# Editing an antibody Fv against an archaeal thioredoxin-like protein

A strand phenylalanine, lying beside a glutamate-rich helix, marked the site on this archaeal thioredoxin-like fold domain-containing protein. All structures and outcomes described here were computed, and none was measured.

Target: MRVSNDVLREIEITFFFTPDCESCEEVYEFIEENLERISTEIGVKVTLKPIEVFSHLSIAEELGIVAVPSILIGKRMIIGSKEKSELIDEIKEAIKEVVESE

Starting Fv: VH: QVQLVQSGAEVKKPGSSVKVSCKASGGLKYFLRIGWVRQAPGQGLEWMGVIDFYSGETDYPQRFQGRVTITADESTATAYMELRSLRSDDTAVYYCARLRLRDDGSFTLAYWGQGTLVTVSS VL: DIQMTQSPSSLSASVGDRVTITCRASDMISSALNWYQHKPGEAPKLLIYSASNLDTGVPSRFSGSGSGTDFTLTINNLQPEDFATYYCQQGLNLIFSFGGGTKVEIK

The predicted pose of the binder on its target:
């Protein structure tokens, strides 16, 4: 019988957008709607943090942000122009990489 | 996930005013636009106007111009609709809704609050 | 203001039926026409946007068509949960207008 600890590991997804990005709203909401399901499937707490690129230009330049929306998970950068189902699968893979790197 | 939560039911006397609140959560705050729709008993849906949180701009249909004021508190992501000089035919359920701009440039009322019953009676 | 004329105002139908609701705009709105479902005690729900696009989670038995001034909502294989009032709404600009509604009742 395995005894699990009560403390869930927290993985933060960072979402980069600009004010004039028409697709960013839809992509952000799609990810947001799926967070609880992803968290349950992987067994971690997944949170979503939006960062507006023009207010954080030095960080965006350091990370090499060349398109919006872009999603950062650990060290992996995902471009949000993919099909929605493919995007969620790629997010899950990136989270699993972070979890397994421990 | 986007959610809209409205203030509770109100009972008002003719000639007074009412102010209904609508708190938004989830989604990208930069694109927050809240509109108001009412439905009187036995009637259809009626558009009352909108506020864009980013620009602060409002638009009202002519029939409500001068009687309705829609405001926003950006820090709490809360919109307010105030209707003045209340009459008995203002008795209705008042909904807030979050607009979505679509790729073709049109707007939808994508998310709705639970509704607020306002009863105007002596 | 653009006036939206919706018909019929009500209809009676049986489970399994195909129902059609029409909406006409008083001026050209291209494809800027949305459909909403409204059940007693609930908030309205977006079904179709931009004339023909289903919102997320809306069953494929719902469809919309039309452009310009004449629009149609079709419900195929009517289900018990589809008995509601349906509204069209023009979304061309921020002075929206709604059709008068169509109440779909059980026969």
């Amino acid at each position: 019988m395995r005894v699990s600890n009560d403390v869930l590991r927290e993985i933060e997804i960072t979402f980069f957008f600009t004010p004039d990005c028409e697709s960013c709203e839809e992509v952000y909401e799609f990810i947001e709607e799926n967070l609880e399901r992803i968290s349950t499937e992987i067994g971690v707490k997944v949170t979503l943090k939006p960062i507006e690129v023009f207010s954080h230009l030095s960080i965006a330049e350091e990370l090499g942000i060349v398109a919006v929306p872009s999603i950062l998970i650990g060290k992996r950068m995902i471009i949000g122009s993919k099909e929605k189902s493919e995007l969620i699968d790629e997010i899950k893979e990136a989270i699993k990489e972070v979890v397994e790197s421990e | 996930q986007v959610q809209l939560v409205q203030s509770g039911a109100e009972v008002k006397k003719p000639g007074s005013s009412v102010k209904v609140s609508c708190k938004a959560s989830g989604g990208l705050k930069y694109f927050l636009r809240i509109g108001w729709v009412r439905q009187a008993p036995g009637q259809g849906l009626e558009w009352m106007g909108v506020i864009d949180f980013y620009s602060g701009e409002t638009d009202y249909p002519q029939r409500f111009q001068g009687r309705v004021t829609i405001t926003a508190d950006e820090s709490t992501a809360t919109a307010y609709m105030e209707l003045r000089s209340l009459r008995s035919d203002d008795t209705a359920v008042y909904y807030c809704a979050r607009l979505r701009l679509r790729d073709d440039g049109s707007f939808t009322l994508a998310y709705w609050g639970q509704g607020t019953l306002v009863t105007v009676s002596s | 203001d653009i006036q939206m004329t919706q018909s019929p105002s009500s209809l009676s139908a049986s489970v399994g039926d195909r129902v059609t609701i029409t909406c006409r705009a008083s001026d050209m709105i291209s494809s800027a026409l949305n459909w909403y479902q409204h059940k007693p005690g609930e908030a309205p729900k977006l079904l179709i946007y931009s004339a023909s696009n289903l919102d997320t989670g809306v069953p494929s038995r719902f469809s919309g068509s039309g452009s310009g001034t004449d629009f149609t909502l079709t419900i195929n294989n009517l289900q018990p949960e589809d008995f509601a009032t349906y509204y069209c709404q023009q979304g061309l600009n921020l002075i929206f207008s709604f059709g008068g509604g169509t109440k779909v009742e059980i026969k």

Binder residues are labelled HC (heavy chain) or LC (light chain), with sequential numbering along each chain. Initially, CDR-H1 lay against target Phe17 and its neighbours, while CDR-H3 met target Glu25 and Glu29 on the helix. Each variant was built on the running best and compared with it.

## HC Leu28Tyr and Arg100Lys

HC Leu28 packed against target Phe17, Cys24, Tyr28 and Pro50, and HC Arg100 formed a salt bridge with target Glu29. Predicted binding deteriorated sharply. No reliable pose emerged, so crowding by tyrosine and the shorter reach of lysine remained only possible causes.

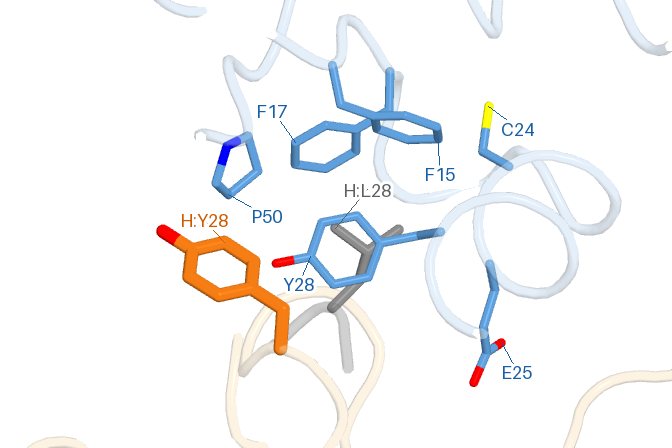
HC Leu28Tyr near target Phe17, Tyr28 and Pro50, with the old side chain gray, the new one orange and target residues blue. These views use one predicted model apiece and draw its polar contacts as dashes; some don't hold up in repeat predictions, and the text doesn't count them.

## HC Gly26Asp, Tyr30Ser and Phe31Leu

HC Gly26 grazed target Glu32, HC Tyr30 lay on target Phe17, Pro19 and Glu52, and HC Phe31 on target Pro19 and Glu25. With these edits, much predicted affinity was lost. The binder could not be placed confidently, perhaps because both rings were gone and an acid had been added near glutamates.

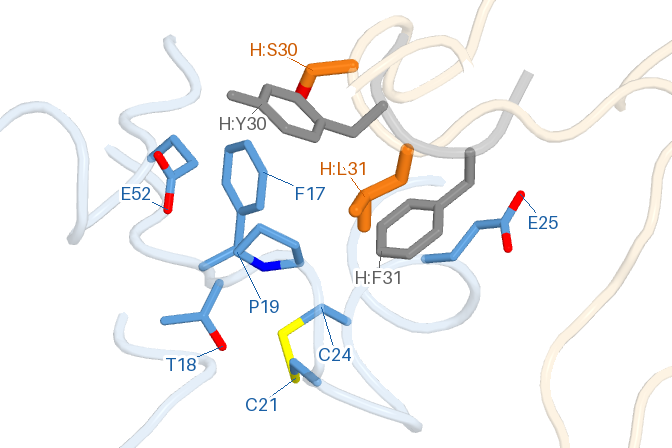
HC Phe31Leu and Tyr30Ser near target Phe17, Pro19 and Glu52.

## HC Gly27Asp and Phe31Tyr

The HC Gly27 backbone hydrogen-bonded to target Glu32, while HC Phe31 rested on target Pro19 and Glu25. This binder was a far weaker predicted hit than the running best. Its position was unresolved, although aspartate could have repelled target Glu32 or strained the loop.

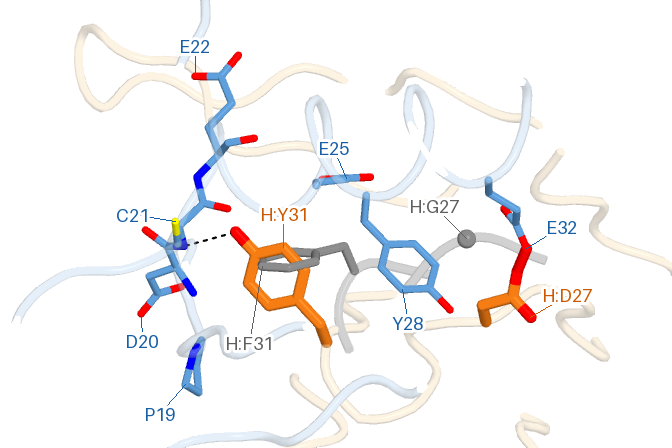
HC Phe31Tyr and Gly27Asp near target Pro19, Glu25 and Glu32.

## HC Gly26Asn, Leu28Trp and Arg98Ser

HC Gly26 brushed target Glu32, HC Leu28 occupied the hydrophobic patch around target Phe17, and HC Arg98 paired with target Glu25. Modelled binding worsened greatly. No dependable pose was found; the bulky indole and the missing positive charge were both plausible liabilities.

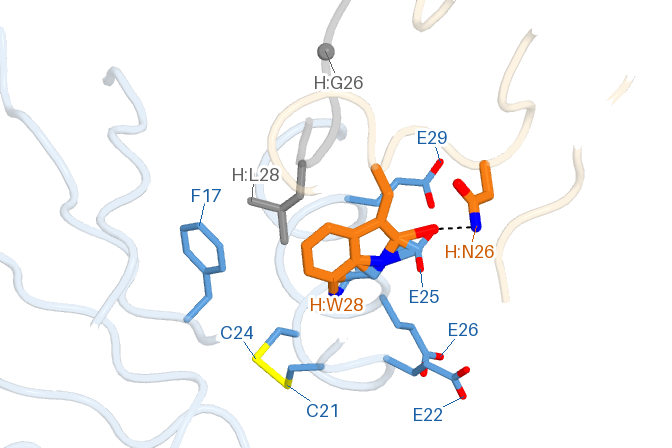
HC Leu28Trp and Gly26Asn near target Phe17, Cys24 and Glu29.

## HC Leu28Ile and Ala110Leu

HC Leu28 contacted target Phe17, Cys24, Tyr28 and Pro50, whereas HC Ala110 had no stable contact. As a result of these edits, considerable predicted affinity was gained, and this variant became the running best.

HC Ile28 exchanged target Cys24 for Phe15 and kept its other partners, while HC Arg100 added a salt bridge to target Glu25. Isoleucine's branching may have fitted the patch better at the same volume. HC Leu110 made no lasting contact, but an indirect contribution could not be excluded.

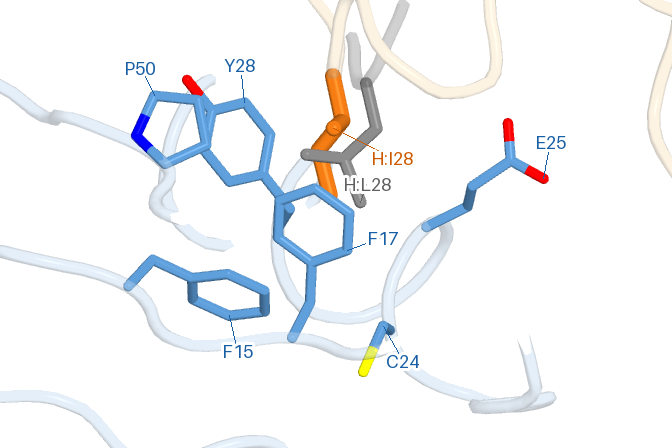
HC Leu28Ile near target Phe15, Phe17, Tyr28 and Pro50.

## HC Tyr30Phe, Tyr54Arg and Leu101Ser

HC Tyr30 packed on target Phe17, Pro19 and Glu52, HC Tyr54 had no steady partner, and HC Leu101 grazed target Glu25. This binder was a stronger predicted hit than the running best and replaced it.

HC Phe30 kept the same partners, suggesting that the hydroxyl was dispensable. HC Arg54 remained unengaged and HC Ser101 marginal, so contacts did not explain the gain. Added positive charge may have suited the acidic target.

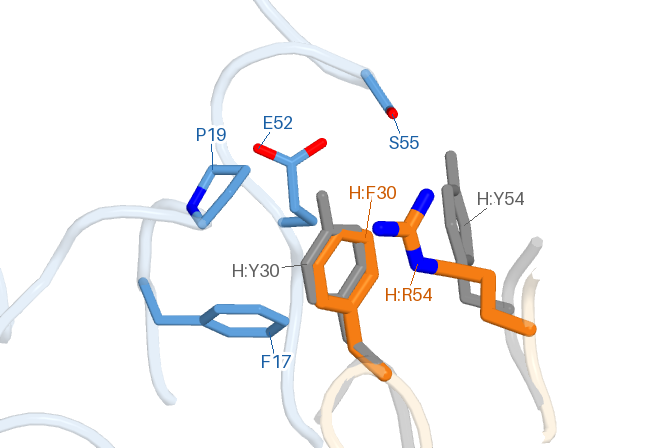
HC Tyr30Phe and Tyr54Arg with target Phe17, Pro19, Glu52 and Ser55.

## HC Phe31Trp and Ser101Arg

HC Phe31 now lay on target Phe17, Pro19 and Glu25, and HC Ser101 only skimmed target Glu25. Predicted binding deteriorated.

HC Trp31 traded target Glu25 for Glu52. HC Arg101 and Arg33 formed salt bridges with target Asp20, as did HC Arg102 with target Glu22. However, HC Ile28 left target Phe15 and Pro50, and HC Gln1 lost a backbone hydrogen bond to target Glu32. The new ion pairs apparently did not repay those losses.

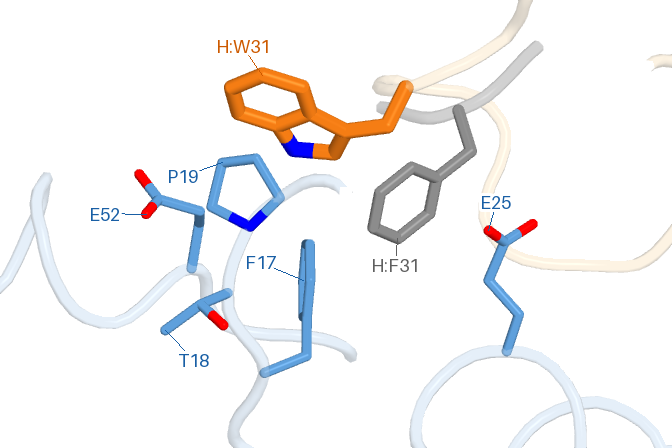
HC Phe31Trp near target Phe17, Pro19, Glu25 and Glu52.

## HC Gly27Met and Arg100His

HC Gly27 bonded through its backbone to target Glu32, and HC Arg100 bridged target Glu25 and Glu29. A large amount of computed affinity was lost. No credible pose resulted. Histidine, short and mostly neutral, was unlikely to span both acids, and methionine may have restricted the loop.

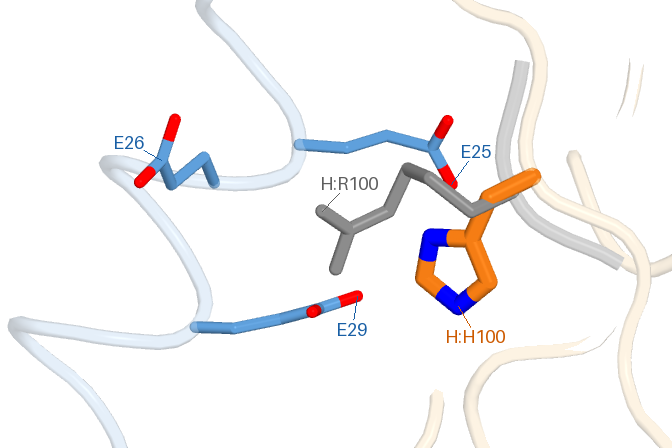
HC Arg100His overlaid near target Glu25, Glu26 and Glu29.

## HC Gly26Asn and Tyr111Glu

HC Gly26 lightly touched target Glu32, while HC Tyr111 packed against and hydrogen-bonded to target Glu29. The variant was a much weaker predicted hit than the running best. It adopted a different pose, with HC Asn26 grazing target Glu33 and HC Glu111 disengaged. Replacing a hydrogen-bond donor with an acid probably created repulsion at target Glu29.

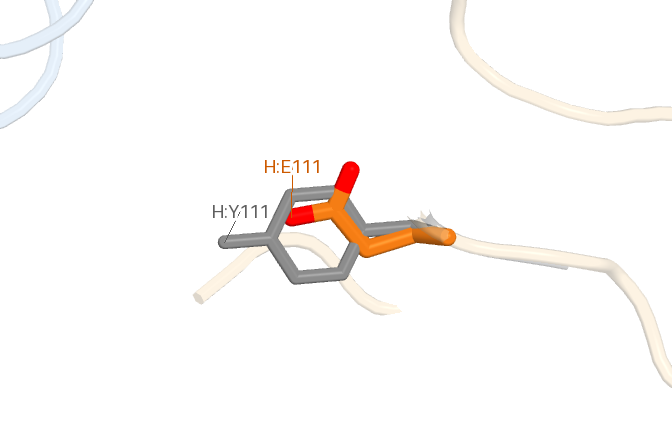
HC Tyr111Glu in an overlay, with no target residue near enough to draw.

## HC Phe31Tyr and Ser101Ile

HC Phe31 contacted target Phe17, Pro19 and Glu25, the last also brushed by HC Ser101. Modelled binding declined.

HC Tyr31 lost target Glu25, and HC Ile101 packed on target Asp20. As with HC Phe31Trp and Ser101Arg, HC Arg33 and Arg102 gained salt bridges while HC Ile28 and Gln1 lost contacts. Enlarging HC position 31, 101 or both may have drawn the binder toward the target's acidic loop at the expense of hydrophobic packing.

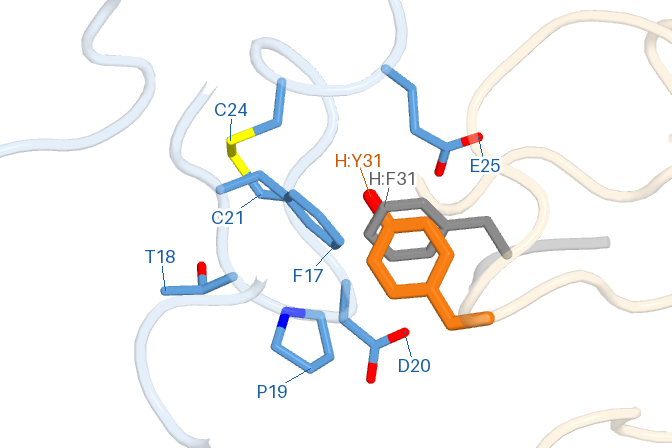
HC Phe31Tyr near target Phe17, Pro19 and Glu25.

## HC Phe30Ala and Arg100Lys

HC Phe30 covered target Phe17, Pro19 and Glu52, and HC Arg100 paired with target Glu25 and Glu29. Predicted affinity fell steeply. The pose shifted: HC Ala30 had no stable contact, and HC Lys100 bridged target Glu29 and Glu33. Losing the ring, the broad guanidinium group or both probably let the binder slide along the helix.

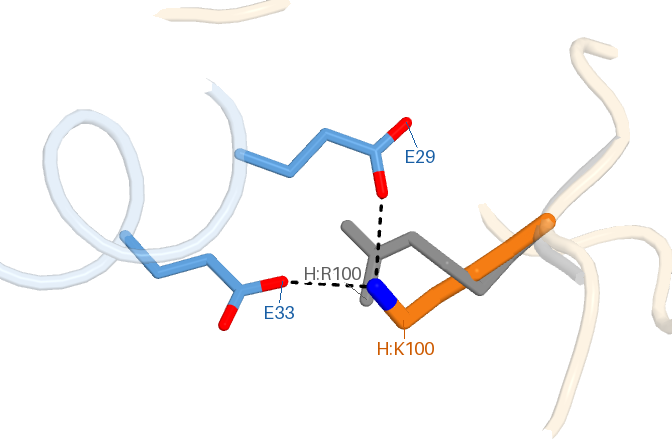
HC Arg100Lys in an overlay with target Glu29 and Glu33.

## HC Phe31Tyr and Arg100Glu

HC Phe31 packed on target Phe17, Pro19 and Glu25, while HC Arg100 engaged target Glu25 and Glu29. This binder was predicted to be a far weaker hit than the running best. In a different pose, HC Tyr31 met target Phe17, Pro50 and Glu52. HC Glu100 hydrogen-bonded to target Ser55 but sat near the like-charged Glu52. Charge reversal likely drove it from the helix.

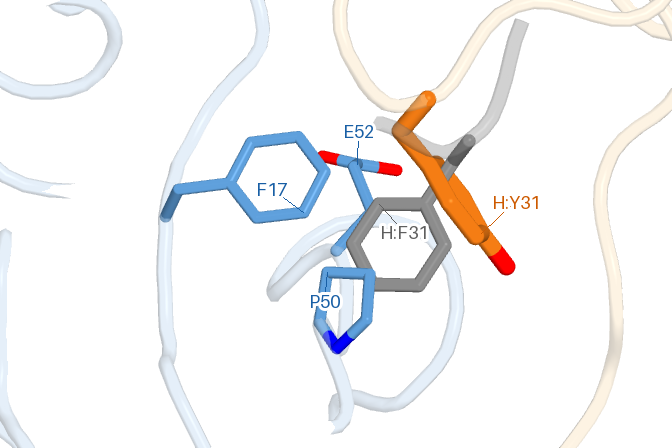
HC Phe31Tyr in an overlay with target Phe17, Pro50 and Glu52.

## HC Ile28Phe, Arg98Glu and Arg100Phe

HC Ile28 nestled against target Phe15, Phe17, Tyr28 and Pro50. HC Arg98 only grazed target Glu25 in this design, while HC Arg100 bridged target Glu25 and Glu29. Computed binding deteriorated severely. No pose could be trusted, as with the earlier aromatics at HC position 28, although removing both positive charges could alone have been responsible.

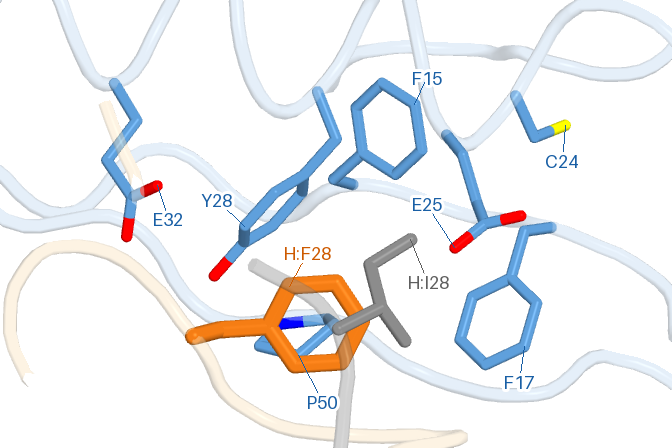
HC Ile28Phe overlaid near target Phe15, Phe17, Tyr28 and Pro50.

## HC Gly26Ile and LC Thr56Asp

Both original residues were peripheral, HC Gly26 brushing target Glu32 and LC Thr56 target Lys84. With these edits, much of the expected affinity was lost.

Neither replacement held a contact. The pose shifted, HC Gln1 and Gly27 lost their hydrogen bonds to target Glu32, and HC Ile28 left target Phe15. Since aspartate and asparagine at HC position 26 had also accompanied losses, the loop may have needed glycine's backbone freedom.

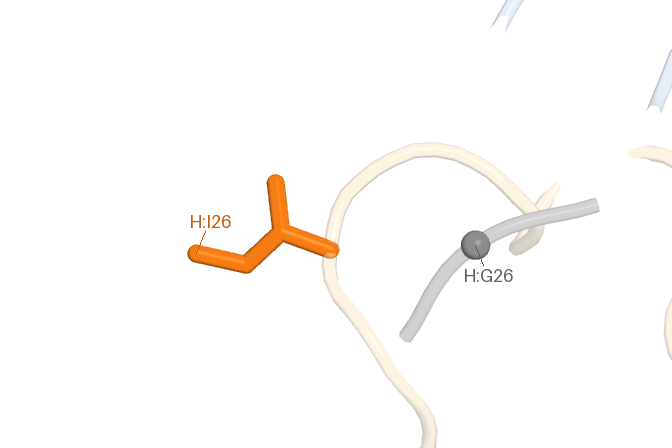
HC Gly26Ile in an overlay, with no target residue within drawing range.

## HC Ile28Val and Tyr111Phe

HC Ile28 filled the patch around target Phe17, and HC Tyr111 hydrogen-bonded to and packed on target Glu29. The variant was a considerably weaker modelled hit than the running best.

The binder shifted, moving HC Val28 onto target Glu29 and leaving HC Phe111 without a steady partner. Valine may have underfilled the patch, and phenylalanine lacked the hydroxyl donor; these effects were not separated.

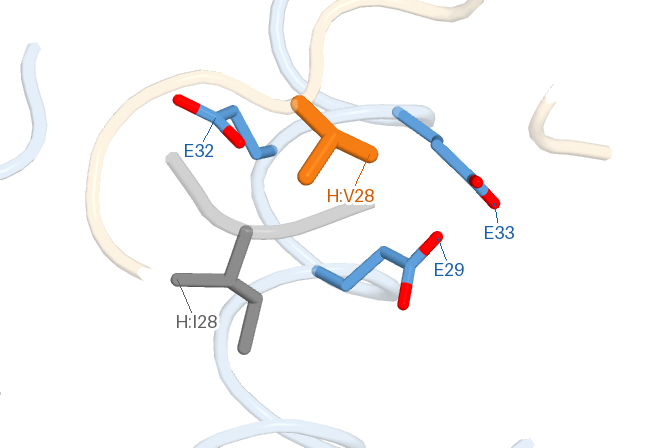
HC Ile28Val in an overlay with target Glu29, Glu32 and Glu33.

## HC Phe30Asn and Arg100Lys

HC Phe30 lay across target Phe17, Pro19 and Glu52, and HC Arg100 linked target Glu25 and Glu29. Predicted binding weakened drastically. HC Asn30 only skimmed target Phe17, and the shifted pose again paired HC Lys100 with target Glu29 and Glu33. A polar amide apparently could not replace the ring, or lysine could not hold arginine's position.

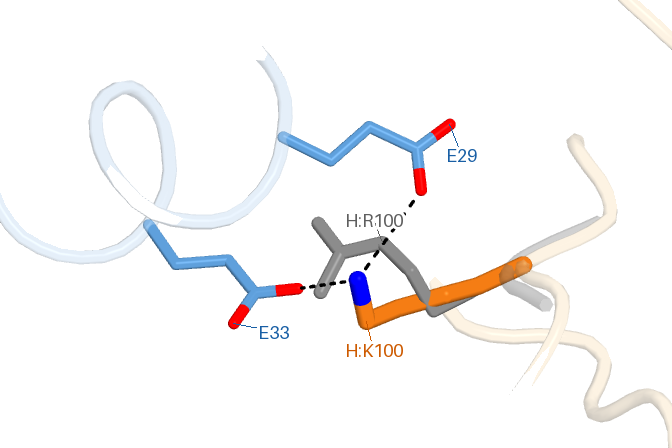
HC Arg100Lys superimposed beside target Glu29 and Glu33.

## HC Asp104Ser and Leu109Ala

Neither HC Asp104 nor HC Leu109, both in CDR-H3, touched the target consistently. As a result of these edits, predicted affinity was gained, and the variant became the running best.

The replacements were also unengaged, and HC Asp103 stopped packing on target Glu22. Contacts offered little explanation, but less negative charge or a reshaped loop may have eased repulsion.

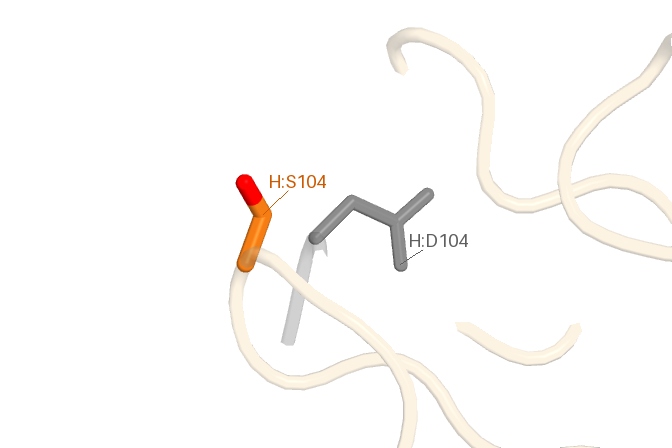
HC Asp104Ser in an overlay, with no target residue close enough to show.

## What the predictions favored

The best design overall carried HC Leu28Ile, Tyr30Phe, Tyr54Arg, Leu101Ser, Asp104Ser, Leu109Ala and Ala110Leu. Its modelled interface was confident, and its predicted binding far exceeded that of the starting Fv.

Final Fv: VH: QVQLVQSGAEVKKPGSSVKVSCKASGGIKFFLRIGWVRQAPGQGLEWMGVIDFRSGETDYPQRFQGRVTITADESTATAYMELRSLRSDDTAVYYCARLRSRDSGSFTALYWGQGTLVTVSS VL: DIQMTQSPSSLSASVGDRVTITCRASDMISSALNWYQHKPGEAPKLLIYSASNLDTGVPSRFSGSGSGTDFTLTINNLQPEDFATYYCQQGLNLIFSFGGGTKVEIK

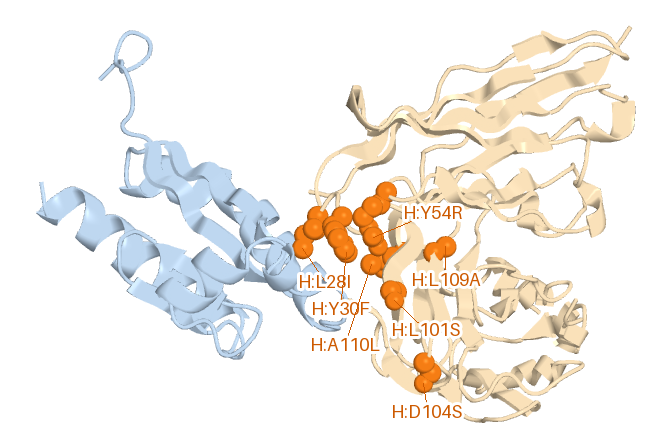
The final complex, with the target pale blue, the binder pale orange and side chains differing from the start as orange spheres.

Because edits came in groups, each positional preference was an inference. On the hydrophobic side, the predictions favored a medium aliphatic residue, preferably isoleucine, at HC 28 against target Phe15, Phe17, Tyr28 and Pro50. They favored aromatic rings at HC 30 and 31 over target Phe17 and Pro19, with phenylalanine at both in the best design.

Along the acidic helix, they favored HC Arg100 spanning target Glu25 and Glu29, HC Arg98 beside Glu25, and HC Tyr111 donating a hydrogen bond to Glu29, which HC Val2 also packed against. Glycines at HC 26 and 27 appeared to preserve the backbone approach to target Glu32.

The predictions disfavored acids facing the glutamates, aromatics or valine at HC 28, small residues at HC 30, substitutes for HC Arg100, and extra salt bridges gained at the cost of hydrophobic packing.